The target is dihydrofolate reductase from the Bacteroidota/Chlorobiota group.

Target sequence: MVKEKLKRIIISAVSANGVIGSNNKIPWHSKEELKHFKNTTFGHPVLMGRKTFQSLDNVLEGRLNIVISARKITDKNVLTFSSVGKAYQYLRKNKYEKVYICGGGRIYRNTVRHAEEMIISWMNFNTQGNIYFPKINKAKWKIINEEQFKDFVVKYYLRI

Starting binder: SELEEKLENLEEEYELFVRDMRDIAEEYQGVLEEARAAASSSSSGSSSESRAEIRRELQEIIEDVTDAIAAFLEAVQDFLQ

Co-folded model of the target and the binder:
Amino acid sequence: MVKEKLKRIIISAVSANGVIGSNNKIPWHSKEELKHFKNTTFGHPVLMGRKTFQSLDNVLEGRLNIVISARKITDKNVLTFSSVGKAYQYLRKNKYEKVYICGGGRIYRNTVRHAEEMIISWMNFNTQGNIYFPKINKAKWKIINEEQFKDFVVKYYLRI
Amino acid sequence: SELEEKLENLEEEYELFVRDMRDIAEEYQGVLEEARAAASSSSSGSSSESRAEIRRELQEIIEDVTDAIAAFLEAVQDFLQ
């Protein structure tokens, strides 16, 4: 009998041309997408890179904020780990059922192969940026649900 | 027990490492197929762009392998402490 395992879920908002970010600016904003993100992740751990965390106005309320950084972040509402592996060990030891992986680009690239599920908001527009979501291998991922919004569609992926 | 917990952590990290290496190997095979297709249908203009794309893909594979190995070595070091 396999004990319950930590479920790793990627969550992302991606432009039609694959952009997830820019060094200097958030490339878009959508109140509906932010609400979807909050509703999906609330009450669960969220894991992100240092730059993604620094782009937030505030710590993500109602969620355990985990930041991957070589340097410790001095905020009492944040746990810092030097690697995703150390973060996974902490989460397994403390019996968390799932973690939402929220970027940025290096984090997504290092974790897409670990994830059991992806929840991706595909925006209906192209945008300029220099940070891209990793290419999705369609042989390893099956779309199991879609949810249409005015400016984006959320696609739910399950690993085959 | 503490030893059992440490062994379970190492075992899961090993499973992630194996998945990483399998996926990376498949990506590499895809790059090889792309390179073969470019070589057999090359016209002088598209050959330069194809080589640049293949280089970027190979560099990404190198980084992914390096990261996967580093993550597993960290897991082994944590187990030995």

Every structure and every effect on binding described here is computed rather than measured.

What happens when D23E lengthens an acidic side chain on the binder's first helix? The design ranks far better than the start and becomes the incumbent. D23 lies against the target's R113 and forms salt bridges with its K140 and R159. E23 keeps the R113 contact and the R159 bridge, and now rests against K140 instead of pairing with its charge. The extra methylene probably lets it lie along these long basic side chains while still presenting a carboxylate.

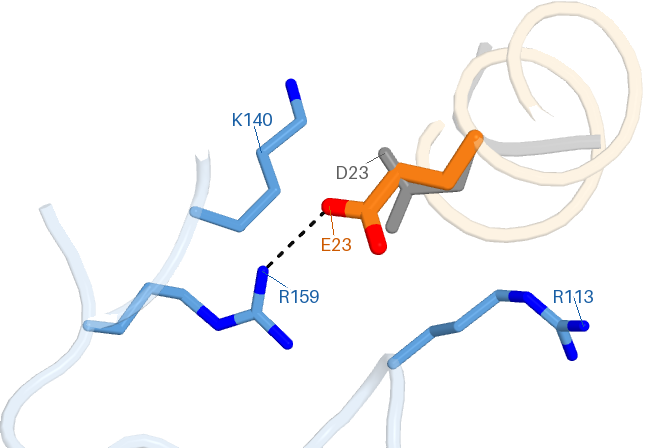
D23E is shown with the old side chain in gray, the new one in orange and the target's R113, K140 and R159 in blue. Dashes in these pictures mark polar contacts in a single prediction; the text counts only contacts that most of the models share.

How does the same lengthening fare on the second helix, as D64E? It is predicted to impair binding severely, and the incumbent stays. D64 bridges to the target's R109 and R113 and sits against the latter. The variant cannot be placed reliably, so its contacts are unknown, but the shorter aspartate may already hold its charge at a suitable distance from both arginines.

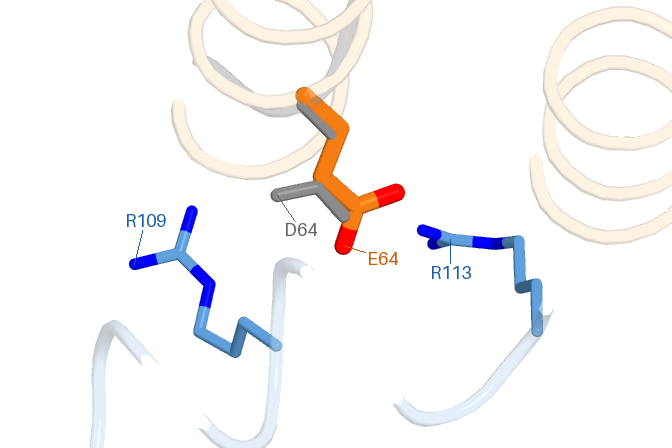
D64E is laid onto the earlier design's pose, beside the target's R109 and R113.

What comes of placing a glutamine on each helix with E13Q + A71Q? The pair is expected to enhance affinity, and both edits are carried forward. Binder position 13 gives up a salt bridge with the target's R92 to nestle against G85 and hydrogen-bond to its backbone. Where A71 has no steady contact, Q71 meets the target's S83 and also bonds to the G85 backbone. Glycine leaves its main chain accessible, which plausibly suits amide side chains, though neither edit can be credited separately.

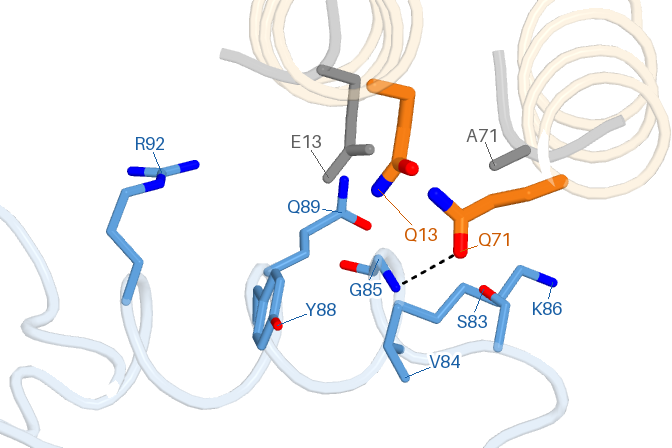
E13Q + A71Q is shown with target residues including S83, G85 and R92.

Does it matter if E8A trims a glutamate from the first helix? The edit is predicted to be neutral and is not kept. E8 pairs with the target's R92, whereas alanine finds no lasting partner. A salt bridge appears elsewhere, between the binder's E34 and the target's K135, so the lost pairing may be either minor or offset.

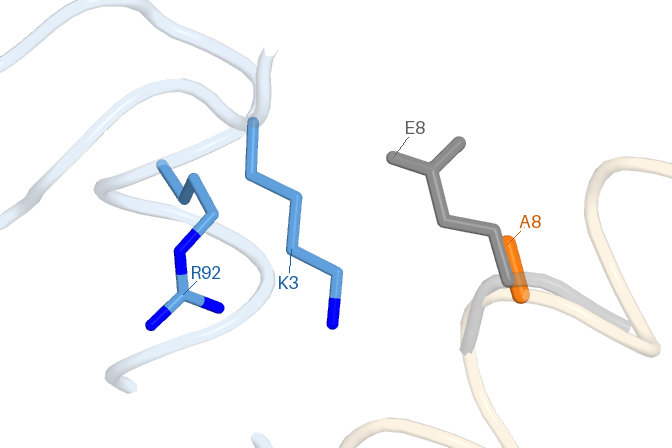
E8A is shown near the target's K3 and R92.

What if E60M exchanges an acid on the second helix for a flexible hydrophobic residue? The variant ranks about the same, leaving the incumbent in place. Both side chains lean on the target's R109, suggesting that this contact depends more on their carbon chains than on charge. The binder's Q71 also loses its hydrogen bond to the target's G85, with no evident net cost.

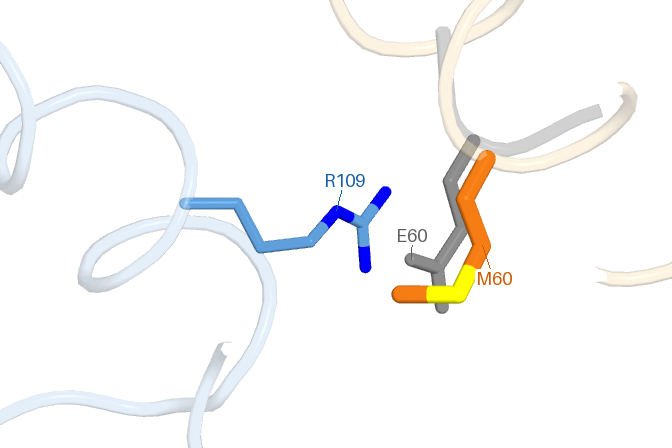
E60M is shown beside the target's R109.

Is the interface sensitive to a shifted branch point, as in I24L? The variant performs on a par with the incumbent in silico, and I24 is retained. Isoleucine and leucine each rest against the target's R113, so either shape seems able to cover the arginine's aliphatic stem. The links from binder E8 to target R92 and from binder Q71 to target G85 drop out without changing the outcome.

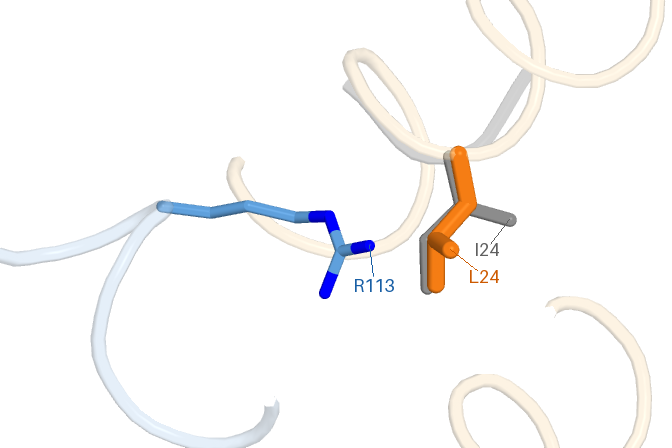
I24L is shown beside the target's R113.

How does a hydrophobic residue serve at binder position 23, with E23I? It ranks worse, so glutamate stays. I23 still touches the target's R113 but lacks the K140 contact and the R159 salt bridge. Nearby, the binder's D20 lets go of the target's H114, although binder Q13 gains a hydrogen bond to target Q89. Covering R113 is apparently only part of the job, with reach and negative charge supplying the rest.

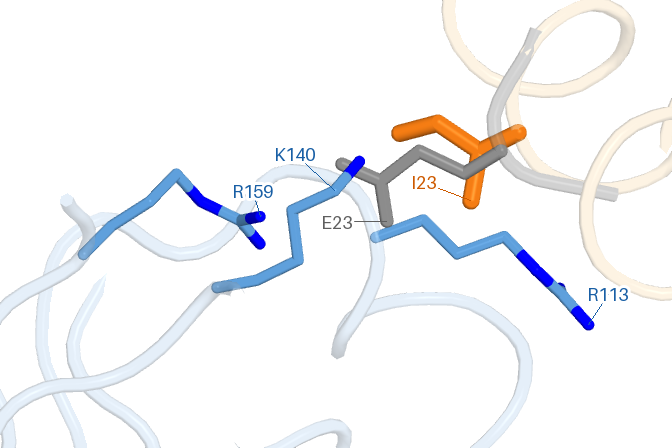
E23I is shown with the target's R113, K140 and R159.

What follows when E23Y + E74L replaces an acid on each helix? The variant underperforms the incumbent by a wide margin in silico and is set aside. Y23 retains the target's R113 but loses K140 and R159. E74 hydrogen-bonds to the target's S82 and lies along K86 in a salt bridge, while L74 only grazes them. The binder's E27 also loses its bridge to target R113 as binder D20 acquires one. Removing acids from so basic a surface is a likely cause, but the cost cannot be divided between the edits.

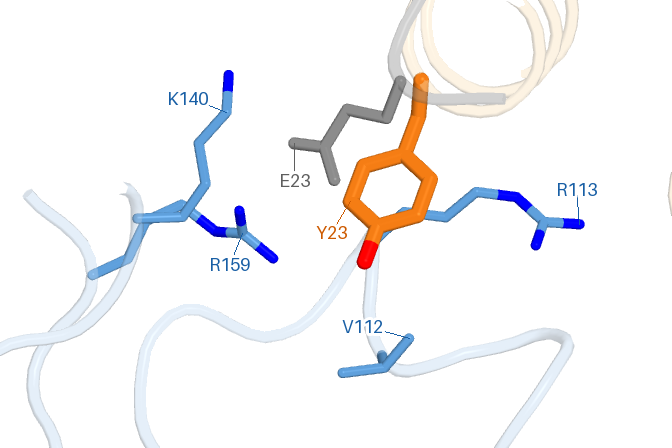
E23Y is shown with the target's V112, R113, K140 and R159.

And if E12F puts an aromatic ring in place of a glutamate on the first helix? This is predicted to improve binding, and the variant becomes the incumbent. E12 touches the target's R92 and forms a salt bridge with it, whereas F12 lies against both R92 and Y88. A flat ring suits tyrosine and arginine neighbors, and the broader contact seems to outweigh the lost charge pairing. Around it, binder Q13 gains a hydrogen bond to target Q89 and binder Q71 settles against target G85, while binder E8 loses its bridge to R92.

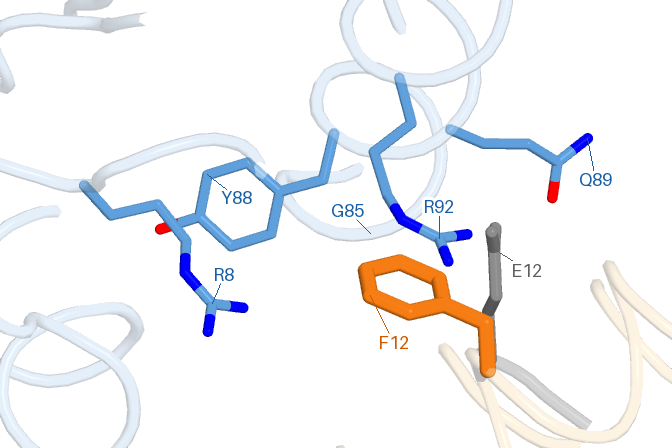
F12, from E12F, is shown among the target's R8, G85, Y88, Q89 and R92.

What does reversing a charge with E23K do? It is expected to reduce affinity sharply and is not adopted. In the incumbent, E23 lies against the target's R113 and K140 and bridges to K140 and R159. No dependable binding arrangement emerges for the variant. Lysine has ample length but would bring positive charge into a positive cluster, so repulsion is a reasonable inference.

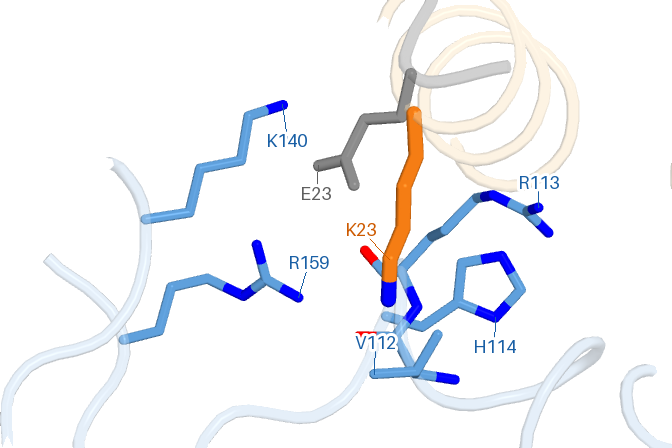
E23K is laid onto the earlier design's pose, near target residues including R113, K140 and R159.

How does the design respond to N9H + D67G? It ranks far worse, and neither edit is kept. H9 touches the target's Q89 just as N9 does, but G67 cannot replace the salt bridge to target R106 or the hydrogen bond to target N110 that D67 provides. Elsewhere the binder's F12 gains contacts while its Q13 and D20 lose some. Losing the aspartate is a plausible cause, especially as glycine tends to destabilize helices, but this trial does not isolate it.

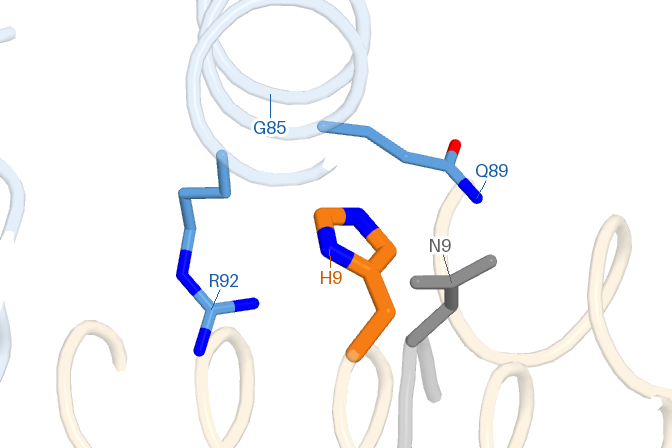
N9H is shown near the target's G85, Q89 and R92.

What is the effect of E8D + E26Y, which shortens one acid and makes another aromatic? The combination is predicted to be strongly deleterious, so the incumbent stands. E8 by now only brushes the target's R92, while E26 forms a salt bridge with the target's K140. The variant's placement is too uncertain to read contacts from. The earlier tolerance of E8A casts suspicion on E26Y, although aspartate favors helices less than alanine does and could contribute.

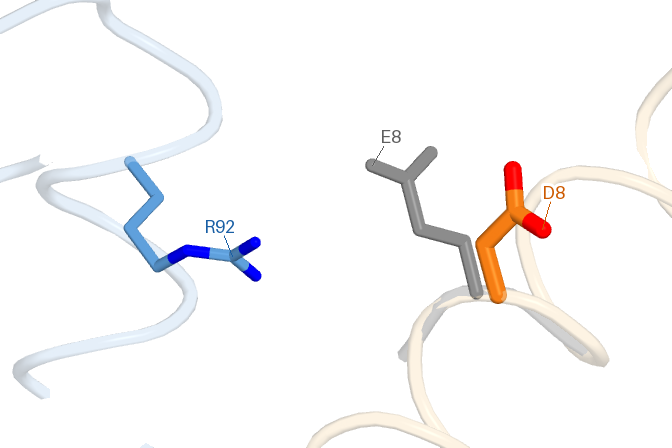
E8D is laid onto the earlier design's pose, beside the target's R92.

What about a small polar residue on the second helix, with E74S? The edit is predicted to impair binding greatly and is dropped. E74 hydrogen-bonds to the target's S82 and lies along K86, whereas S74 bonds to the target's S83 instead and leaves K86 behind. The binder's E23 also stops resting against target K140. Since leucine made only faint contact here, the site may call for both length and a polar, preferably acidic, tip.

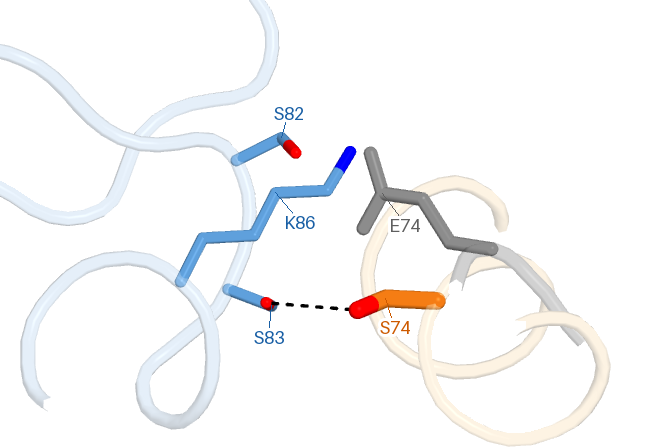
E74S is shown with the target's S82, S83 and K86.

Where does E27K, a charge reversal on the first helix, leave the design? It ranks far worse than the incumbent, which is retained. E27 forms a salt bridge with the target's R113. The variant is modelled in a different pose, where K27 sits near another positive residue, the target's K51. Repulsion from R113 may disfavor the original arrangement, and the new one offers the lysine no complementary partner.

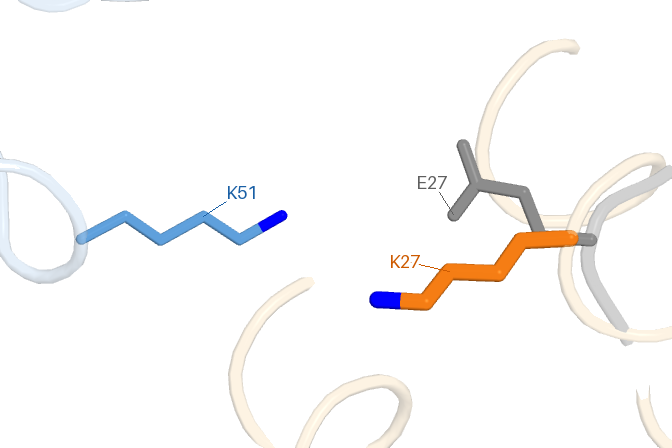
E27K is shown near the target's K51, with the old binder laid onto the new pose.

What happens at the edge of the interface with E53R? The variant underperforms heavily in silico and is not carried forward. E53 makes only glancing contact with the target's K135, and the variant has no trustworthy placement. Direct contacts do not explain so large an effect, though a less negative binder may be less attracted to this basic surface at longer range.

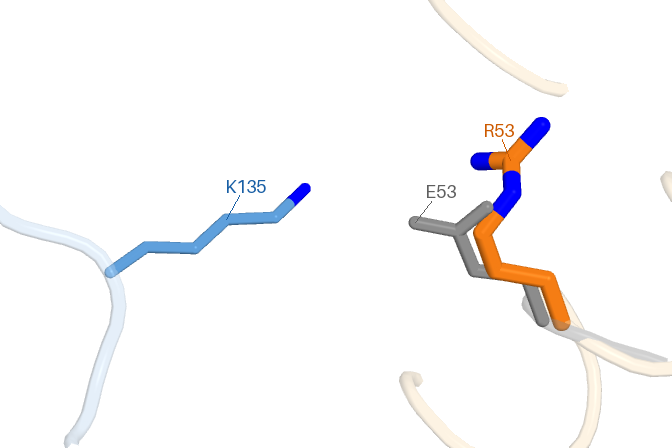
E53R is laid onto the earlier design's pose, near the target's K135.

How does that arginine fare alongside a shortened acid, in E27D + E53R? The pair is expected to reduce affinity greatly, and the incumbent is unchanged. Neither new residue holds a steady contact, so the bridge from binder position 27 to target R113 is gone, and binder E63 also parts from target R106. Aspartate may be too short at position 27, but E53R ranks far worse by itself, so the effect of E27D remains unresolved.

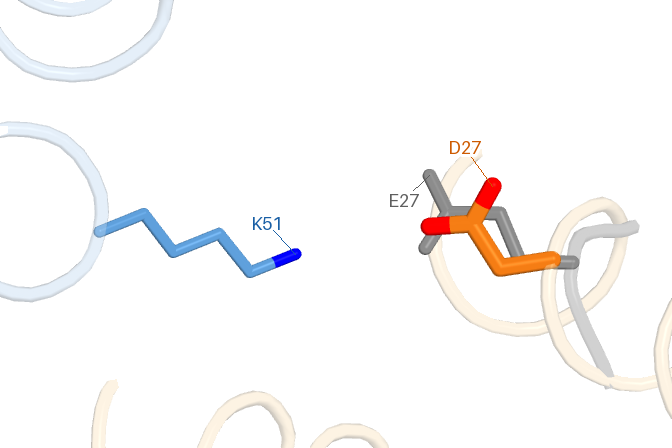
E27D is shown with the target's K51, with the old binder laid onto the new pose.

The best design overall carries E12F + E13Q + D23E + A71Q and ranks far better than the start, with a confidently predicted interface.

Final binder: SELEEKLENLEFQYELFVRDMREIAEEYQGVLEEARAAASSSSSGSSSESRAEIRRELQEIIEDVTDAIAQFLEAVQDFLQ

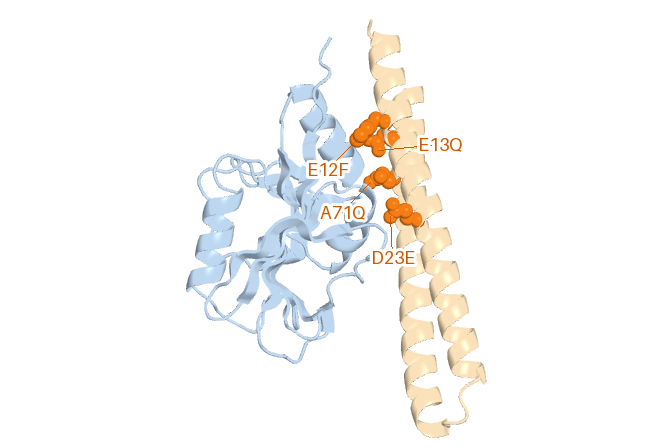
The whole final complex is shown with the target in pale blue, the binder in pale orange and the side chains that differ from the start as orange spheres.

The predictions favor a binder that meets this target's arginines and lysines with acids of well-matched length. Glutamate is the best residue tried at binder position 23, facing the target's R113, K140 and R159, while aspartate is preferred to glutamate at 64, facing R109 and R113. The binder's E27, E53 and E74 are worth keeping, as probably are E26 and D67, which were changed only in paired edits.

Around the target's G85, Y88 and R92, the models prefer uncharged partners: an aromatic ring at binder position 12, and glutamines at 13 and 71, tested together, that reach the target's backbone. Binder positions 8, 24 and 60 tolerate alanine, leucine and methionine respectively, without predicted gain. The changes to avoid, by these predictions, are positive charge at 23, 27 or 53, a hydrophobic residue at 23, a longer acid at 64 and a short side chain at 74.